Student: The target is a PTS EIIB type-2 domain-containing protein from Bacilli.

Target sequence: MNILTVCGMGSGSSLILKMNVDEILEAEGRDAEVEACDIGSVGAHSADLILATRDFKDPLEEYSVDKIFLGNVVDKVAIKKELDKYFEGKGN

Starting minibinder: SNHLSPLMRRRKRYLEDFFDGMLERSRGISDEELRRMGQNMRRNFEEFFEYQGESERAFEQFMRLMEEAFEDFLRRRN

In silico complex, binder last:
Amino acid sequence: MNILTVCGMGSGSSLILKMNVDEILEAEGRDAEVEACDIGSVGAHSADLILATRDFKDPLEEYSVDKIFLGNVVDKVAIKKELDKYFEGKGN
Amino acid sequence: SNHLSPLMRRRKRYLEDFFDGMLERSRGISDEELRRMGQNMRRNFEEFFEYQGESERAFEQFMRLMEEAFEDFLRRRN
Repeated sequence: MNILTVCGMGSGSSLILKMNVDEILEAEGRDAEVEACDIGSVGAHSADLILATRDFKDPLEEYSVDKIFLGNVVDKVAIKKELDKYFEGKGN
Repeated sequence: SNHLSPLMRRRKRYLEDFFDGMLERSRGISDEELRRMGQNMRRNFEEFFEYQGESERAFEQFMRLMEEAFEDFLRRRN
């Protein structure tokens, strides 16, 4: 499974998201590849799931991949909750 | 010296990969604007470490690695 974390260029938020998501997935024993990129590079990546902040909802609409929109990239508890919800839904 | 923990070595790789991925897209951006981006990124990473409750030593080590990767990125871009 390929996960893509997305931010605006120069913010570093996608790297922060990647660091948080990698830690969460490792703690849960889940195998997934996480890659960080900016909004301009999304089309160059193959992804099953995109994580981004809500301000990227419109620019990401053209991609038919599953998406999670977050309010706070540093809030690992909130990110974990959204990821757990996604994986539960995917399993059934 | 090279006494990085396994976690910090992984973070060093993340930083290197992150800036490598920015290299081509940065070529139309002035050094002044890129340095402003670097300051903004430092602030965002500071918030991240504060939120996670990491030690002052871990924060200082990461910020040193980030500064090195950023300055190397600026050199390679030019």

Tutor: All structures and binding outcomes here are computed predictions, not measurements.

Student: The first trial changes the binder's arginine 11 to tyrosine in helix 1 and glutamine 52 to arginine in helix 2. What happens?

Tutor: The pair is expected to enhance affinity and is carried forward. Tyr11 still rests on target Met19 and adds a hydrogen bond to target Glu23. Arg52 trades a hydrogen bond to the target's Val74 backbone for one to Asn20 and a salt bridge with Glu23. These gains may outweigh its nearness to positively charged target Lys76.

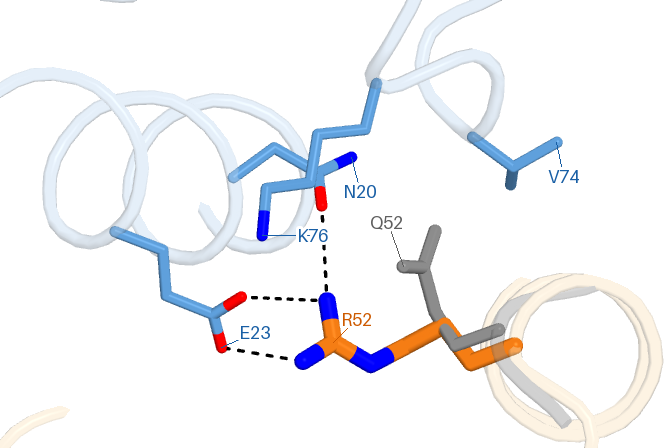
Glutamine 52 to arginine, old side chain gray and new orange, with target Asn20, Glu23, Val74 and Lys76 in blue. The close-ups each come from a single predicted structure, whose polar contacts are dashed; the description keeps to bonds found in a majority of the models.

Student: What about leucine 15 to tryptophan and phenylalanine 18 to isoleucine, in helix 1?

Tutor: They are expected to reduce affinity greatly and are dropped. Both original residues lie against the target's Leu15. The variant cannot be placed reliably, so its contacts are unknown.

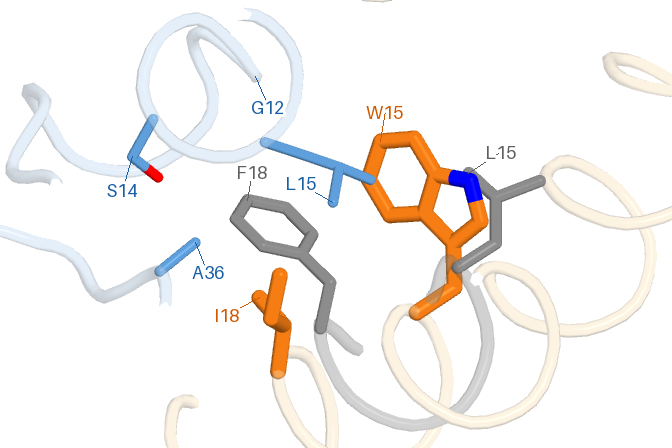
Leucine 15 to tryptophan and phenylalanine 18 to isoleucine, near target Leu15 and Ala36.

Student: And isoleucine 29 to leucine, in the loop after helix 1?

Tutor: Predicted affinity holds steady, so Ile29 stays. Either greasy side chain meets target Met9.

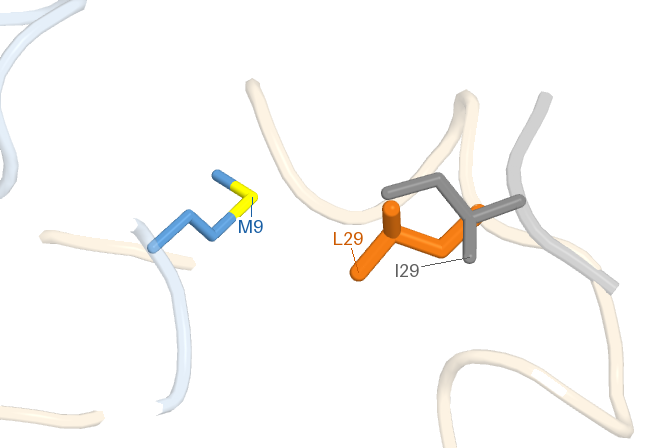
Isoleucine 29 to leucine, beside target Met9.

Student: How do phenylalanine 48 to tryptophan and tyrosine 51 to tryptophan fare in helix 2?

Tutor: They are expected to reduce affinity, and neither is kept. The larger rings still cover target Ile16, Met19, Val74 and Asp75, and Trp48 adds a hydrogen bond to target Asn20. However, binder Leu15, Arg25 and Met41 lose contacts, suggesting that the bulk shifts the fit.

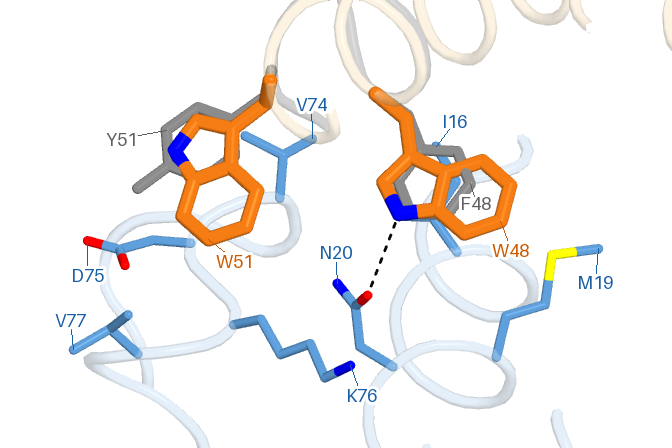
Phenylalanine 48 and tyrosine 51 to tryptophan, near target Ile16, Met19, Asn20, Val74 and Asp75.

Student: What of methionine 41 to glutamine in helix 2, with phenylalanine 62 to asparagine in helix 3?

Tutor: This trial is expected to reduce affinity sharply and is discarded. Gln41 stays against target Ser11 and Gly12, while position 62 loses its slight contact with target Met19. Binder Met37, Phe45 and Arg52 also lose contacts. Polar replacements may loosen the hydrophobic packing that supports the interface.

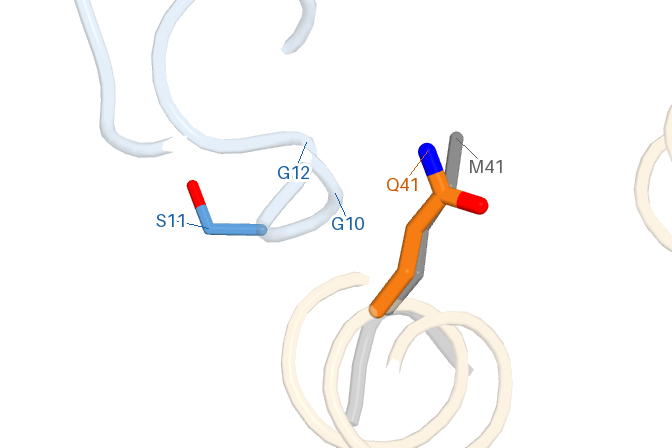
Methionine 41 to glutamine, beside target Gly10, Ser11 and Gly12.

Student: And phenylalanine 18 to tyrosine, with glutamate 46 to arginine in helix 2?

Tutor: Together they are expected to enhance affinity, giving the best design so far. Tyr18 keeps its ring on target Leu15 and adds a hydrogen bond to the target's Gly12 backbone. Position 46 has no lasting target contact either way, though an indirect contribution remains possible.

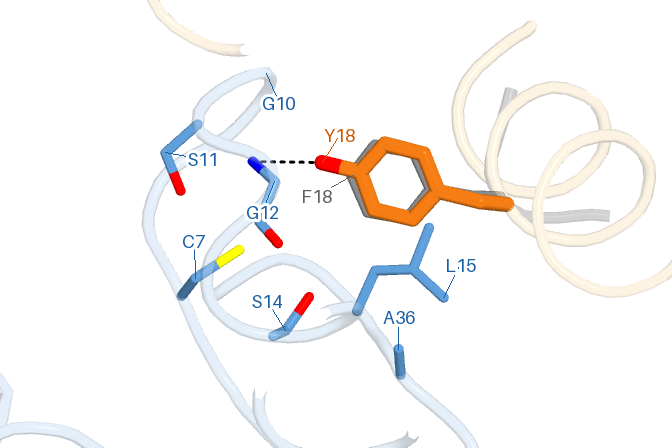
Phenylalanine 18 to tyrosine, near target Gly12 and Leu15.

Student: What follows from methionine 22 to phenylalanine and serine 26 to threonine, in helix 1?

Tutor: These replacements are expected to reduce affinity and are set aside. Position 22 still sits on target Met9 and position 26 still grazes it, but binder Ile29 loses touch with it, perhaps crowded out.

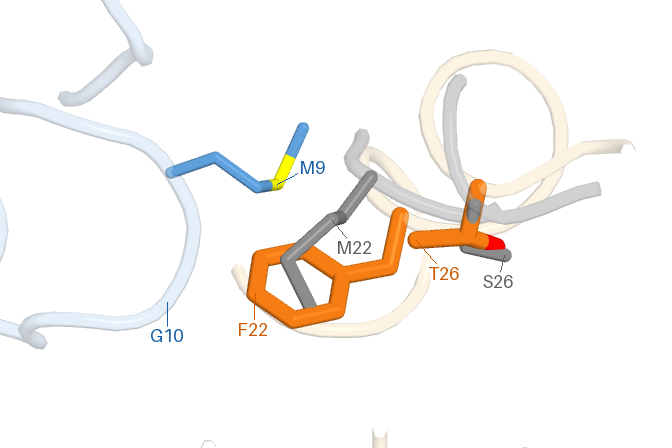
Methionine 22 to phenylalanine and serine 26 to threonine, beside target Met9 and Gly10.

Student: What about asparagine 44 to glutamate alone, in helix 2?

Tutor: It is expected to enhance affinity and joins the best design so far. Asn44 hydrogen-bonds to the target's Ser11 backbone, whereas Glu44 bonds to target Ser11, Ser13 and the Gly12 backbone. A carboxylate probably suits this start of a helix, where hydroxyls and backbone amides offer hydrogen bonds. Binder Tyr18 also switches its backbone bond to target Ser11 and gains contact with target Ala36 and Cys37.

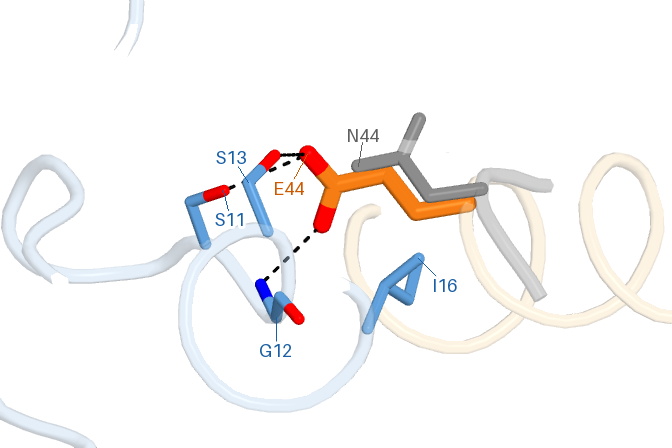
Asparagine 44 to glutamate, beside target Ser11, Gly12 and Ser13.

Student: And arginine 25 to glutamine in helix 1, with glutamate 44 to arginine?

Tutor: That combination is expected to reduce affinity, so it is dropped. Gln25 touches target Asp38 but gives up the salt bridge there and the hydrogen bond to target Ser41. Arg44 bonds to target Ser13 and leans on Ile16, but loses Ser11 and Gly12. Either loss could be responsible.

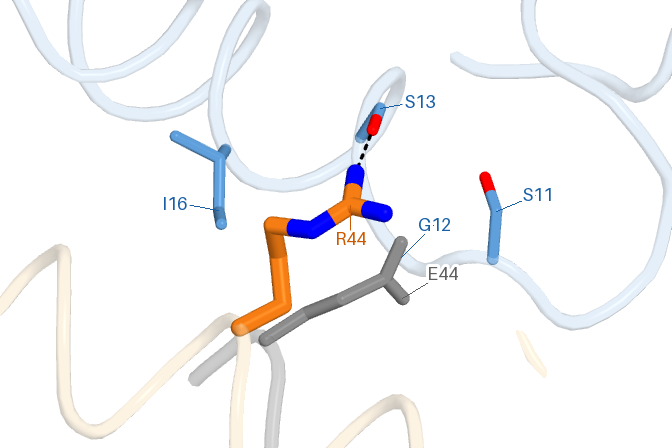
Glutamate 44 to arginine, near target Ser11, Gly12, Ser13 and Ile16.

Student: How about tyrosine 18 to phenylalanine, with methionine 37 to phenylalanine in helix 2?

Tutor: Little change in affinity is expected, and neither is adopted. Phe18 keeps target Leu15 and Ala36 but loses Cys37 and the Ser11 bond. Phe37 retains target Gly10 and adds Ser11. The hydroxyl may be dispensable here, or Phe37 may compensate.

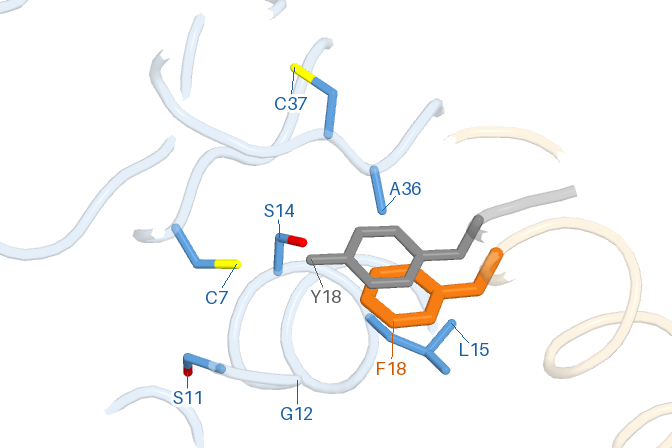
Tyrosine 18 to phenylalanine, near target Ser11, Leu15, Ala36 and Cys37.

Student: And methionine 37 to histidine?

Tutor: Affinity is expected to stay similar, so Met37 remains. Both lie over target Gly10, which seems to accept varied partners.

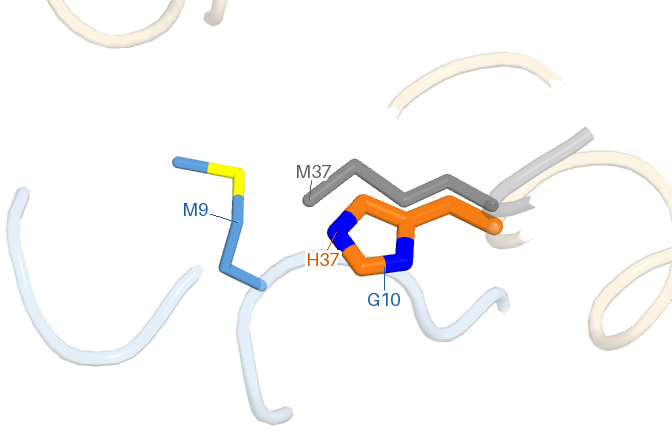
Methionine 37 to histidine, beside target Met9 and Gly10.

Student: What does phenylalanine 48 to isoleucine do?

Tutor: It is expected to reduce affinity, and Phe48 stays. Isoleucine retains target Ile16 and Val74 but misses Met19, apparently too short to span this hydrophobic patch.

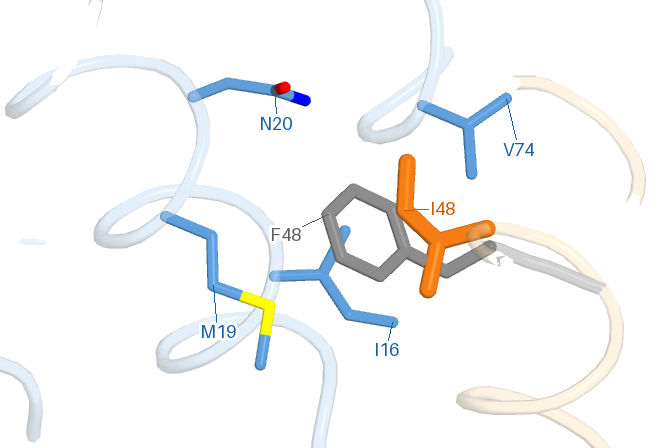
Phenylalanine 48 to isoleucine, near target Ile16, Met19 and Val74.

Student: What about arginine 10 to histidine in helix 1 and phenylalanine 45 to histidine in helix 2?

Tutor: They are expected to reduce affinity greatly and are rejected. Arg10 forms a salt bridge with target Glu26, and Phe45 covers target Gly12, Leu15, Ile16 and Met19. Histidine, polar and mostly uncharged, may fill neither role, but the modelled complex is too uncertain to tell.

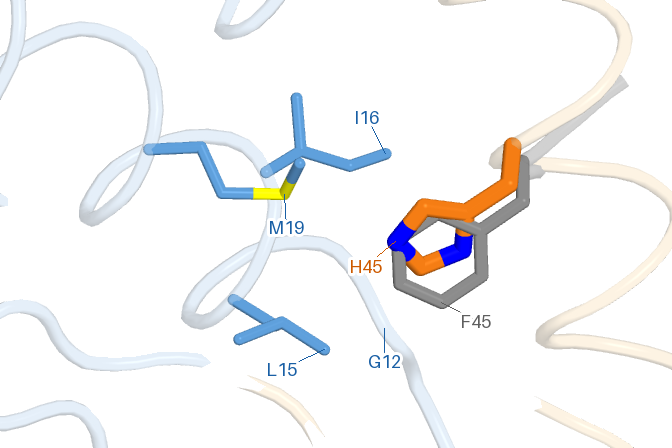
Phenylalanine 45 to histidine, near target Gly12, Leu15, Ile16 and Met19.

Student: And isoleucine 29 to valine?

Tutor: This is expected to leave affinity about the same, so it is not kept. The shorter valine only brushes target Met9, suggesting that close packing from this loop position matters little.

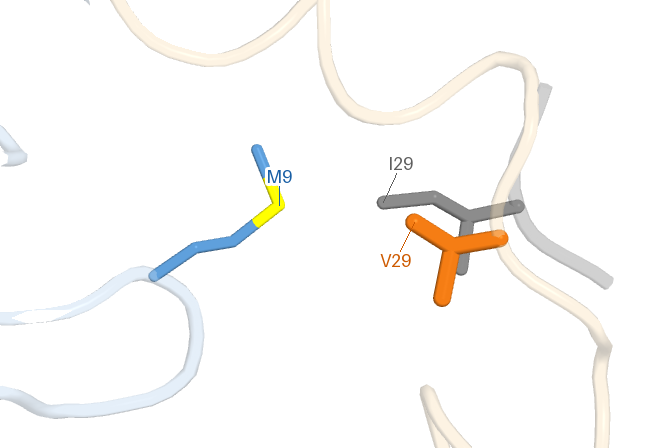
Isoleucine 29 to valine, beside target Met9.

Student: How do tyrosine 18 to glutamine and methionine 22 to glutamine fare?

Tutor: The pair is expected to reduce affinity steeply and is discarded. Gln18 merely skims target Ala36, losing the ring's packing and the Ser11 bond. Gln22 leaves target Met9 for a faint contact with Asp38, and binder Ile29 loses Met9 too. Lost hydrophobic cover is a plausible cause.

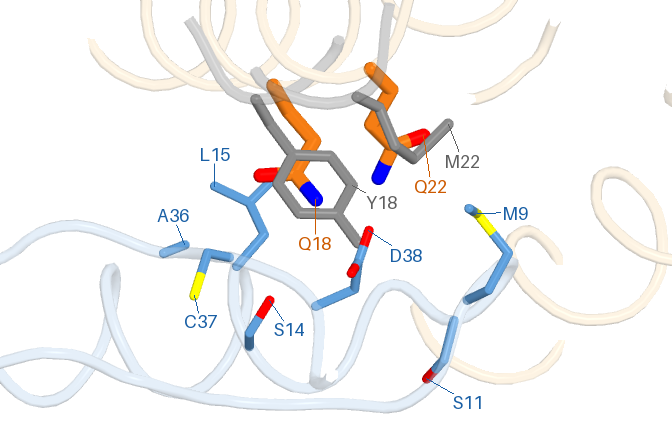
Tyrosine 18 and methionine 22 to glutamine, near target Met9, Ser11, Leu15, Ala36 and Asp38.

Student: What of glycine 21 to serine and serine 26 to tyrosine, in helix 1?

Tutor: No clear change in affinity is predicted, and the best design so far stands. Position 21 remains marginal, grazing target Ala36 instead of Ser41. Tyr26 hydrogen-bonds to target Asp38 and the Gly10 backbone, but binder Met22 and Ile29 come away from target Met9, possibly cancelling the gain.

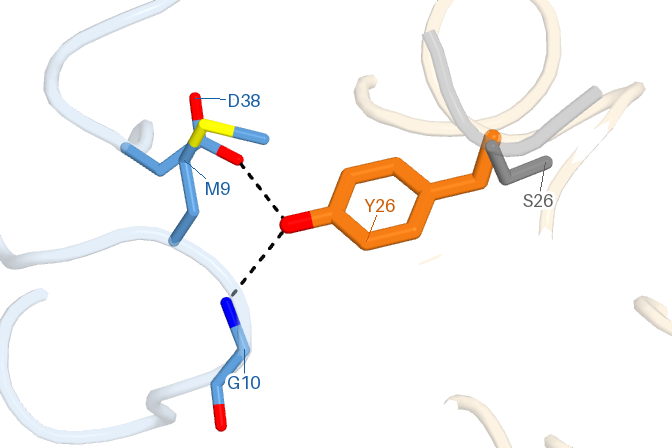
Serine 26 to tyrosine, near target Met9, Gly10 and Asp38.

Student: Which design comes out best overall?

Tutor: It is this one: SNHLSPLMRRYKRYLEDYFDGMLERSRGISDEELRRMGQNMRREFREFFEYRGESERAFEQFMRLMEEAFEDFLRRRN

It carries Tyr11, Tyr18, Glu44, Arg46 and Arg52, which together are expected to enhance affinity greatly over the start, and its interface is predicted with confidence.

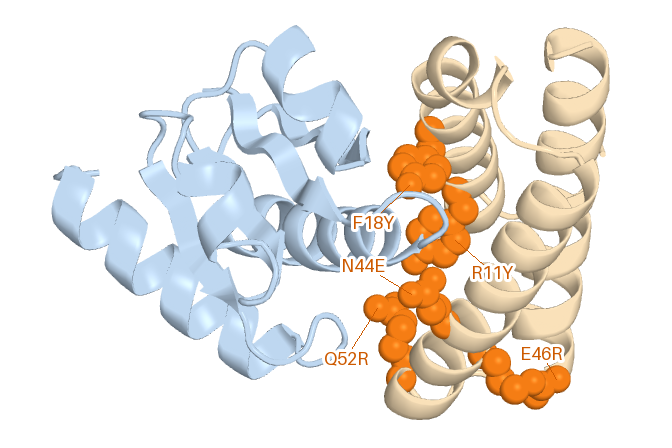
The final complex, with the target pale blue, the binder pale orange and side chains that differ from the start as orange spheres.

Student: So what does this target want from a binder?

Tutor: The predictions favor hydrophobic cover over the target's Leu15, Ile16, Met19 and Val74, supplied by an aromatic ring at binder position 18 and phenylalanines at 45 and 48. They also favor a flexible Met22 against target Met9. Around this core they favor Glu44 at the target's Ser11 to Ser13, Tyr11 on target Met19, and arginines at 10, 25 and 52 facing target Glu26, Asp38 and Glu23, respectively. Binder positions 29 and 37 appear tolerant.

They disfavor isoleucine at 48, polar replacements for the packing residues, extra bulk around 15, 22, 48 and 51, and loss of the matched charges. Only the preferences for Glu44 and Phe48 are backed by single replacements, and the rest are inferred from pairs.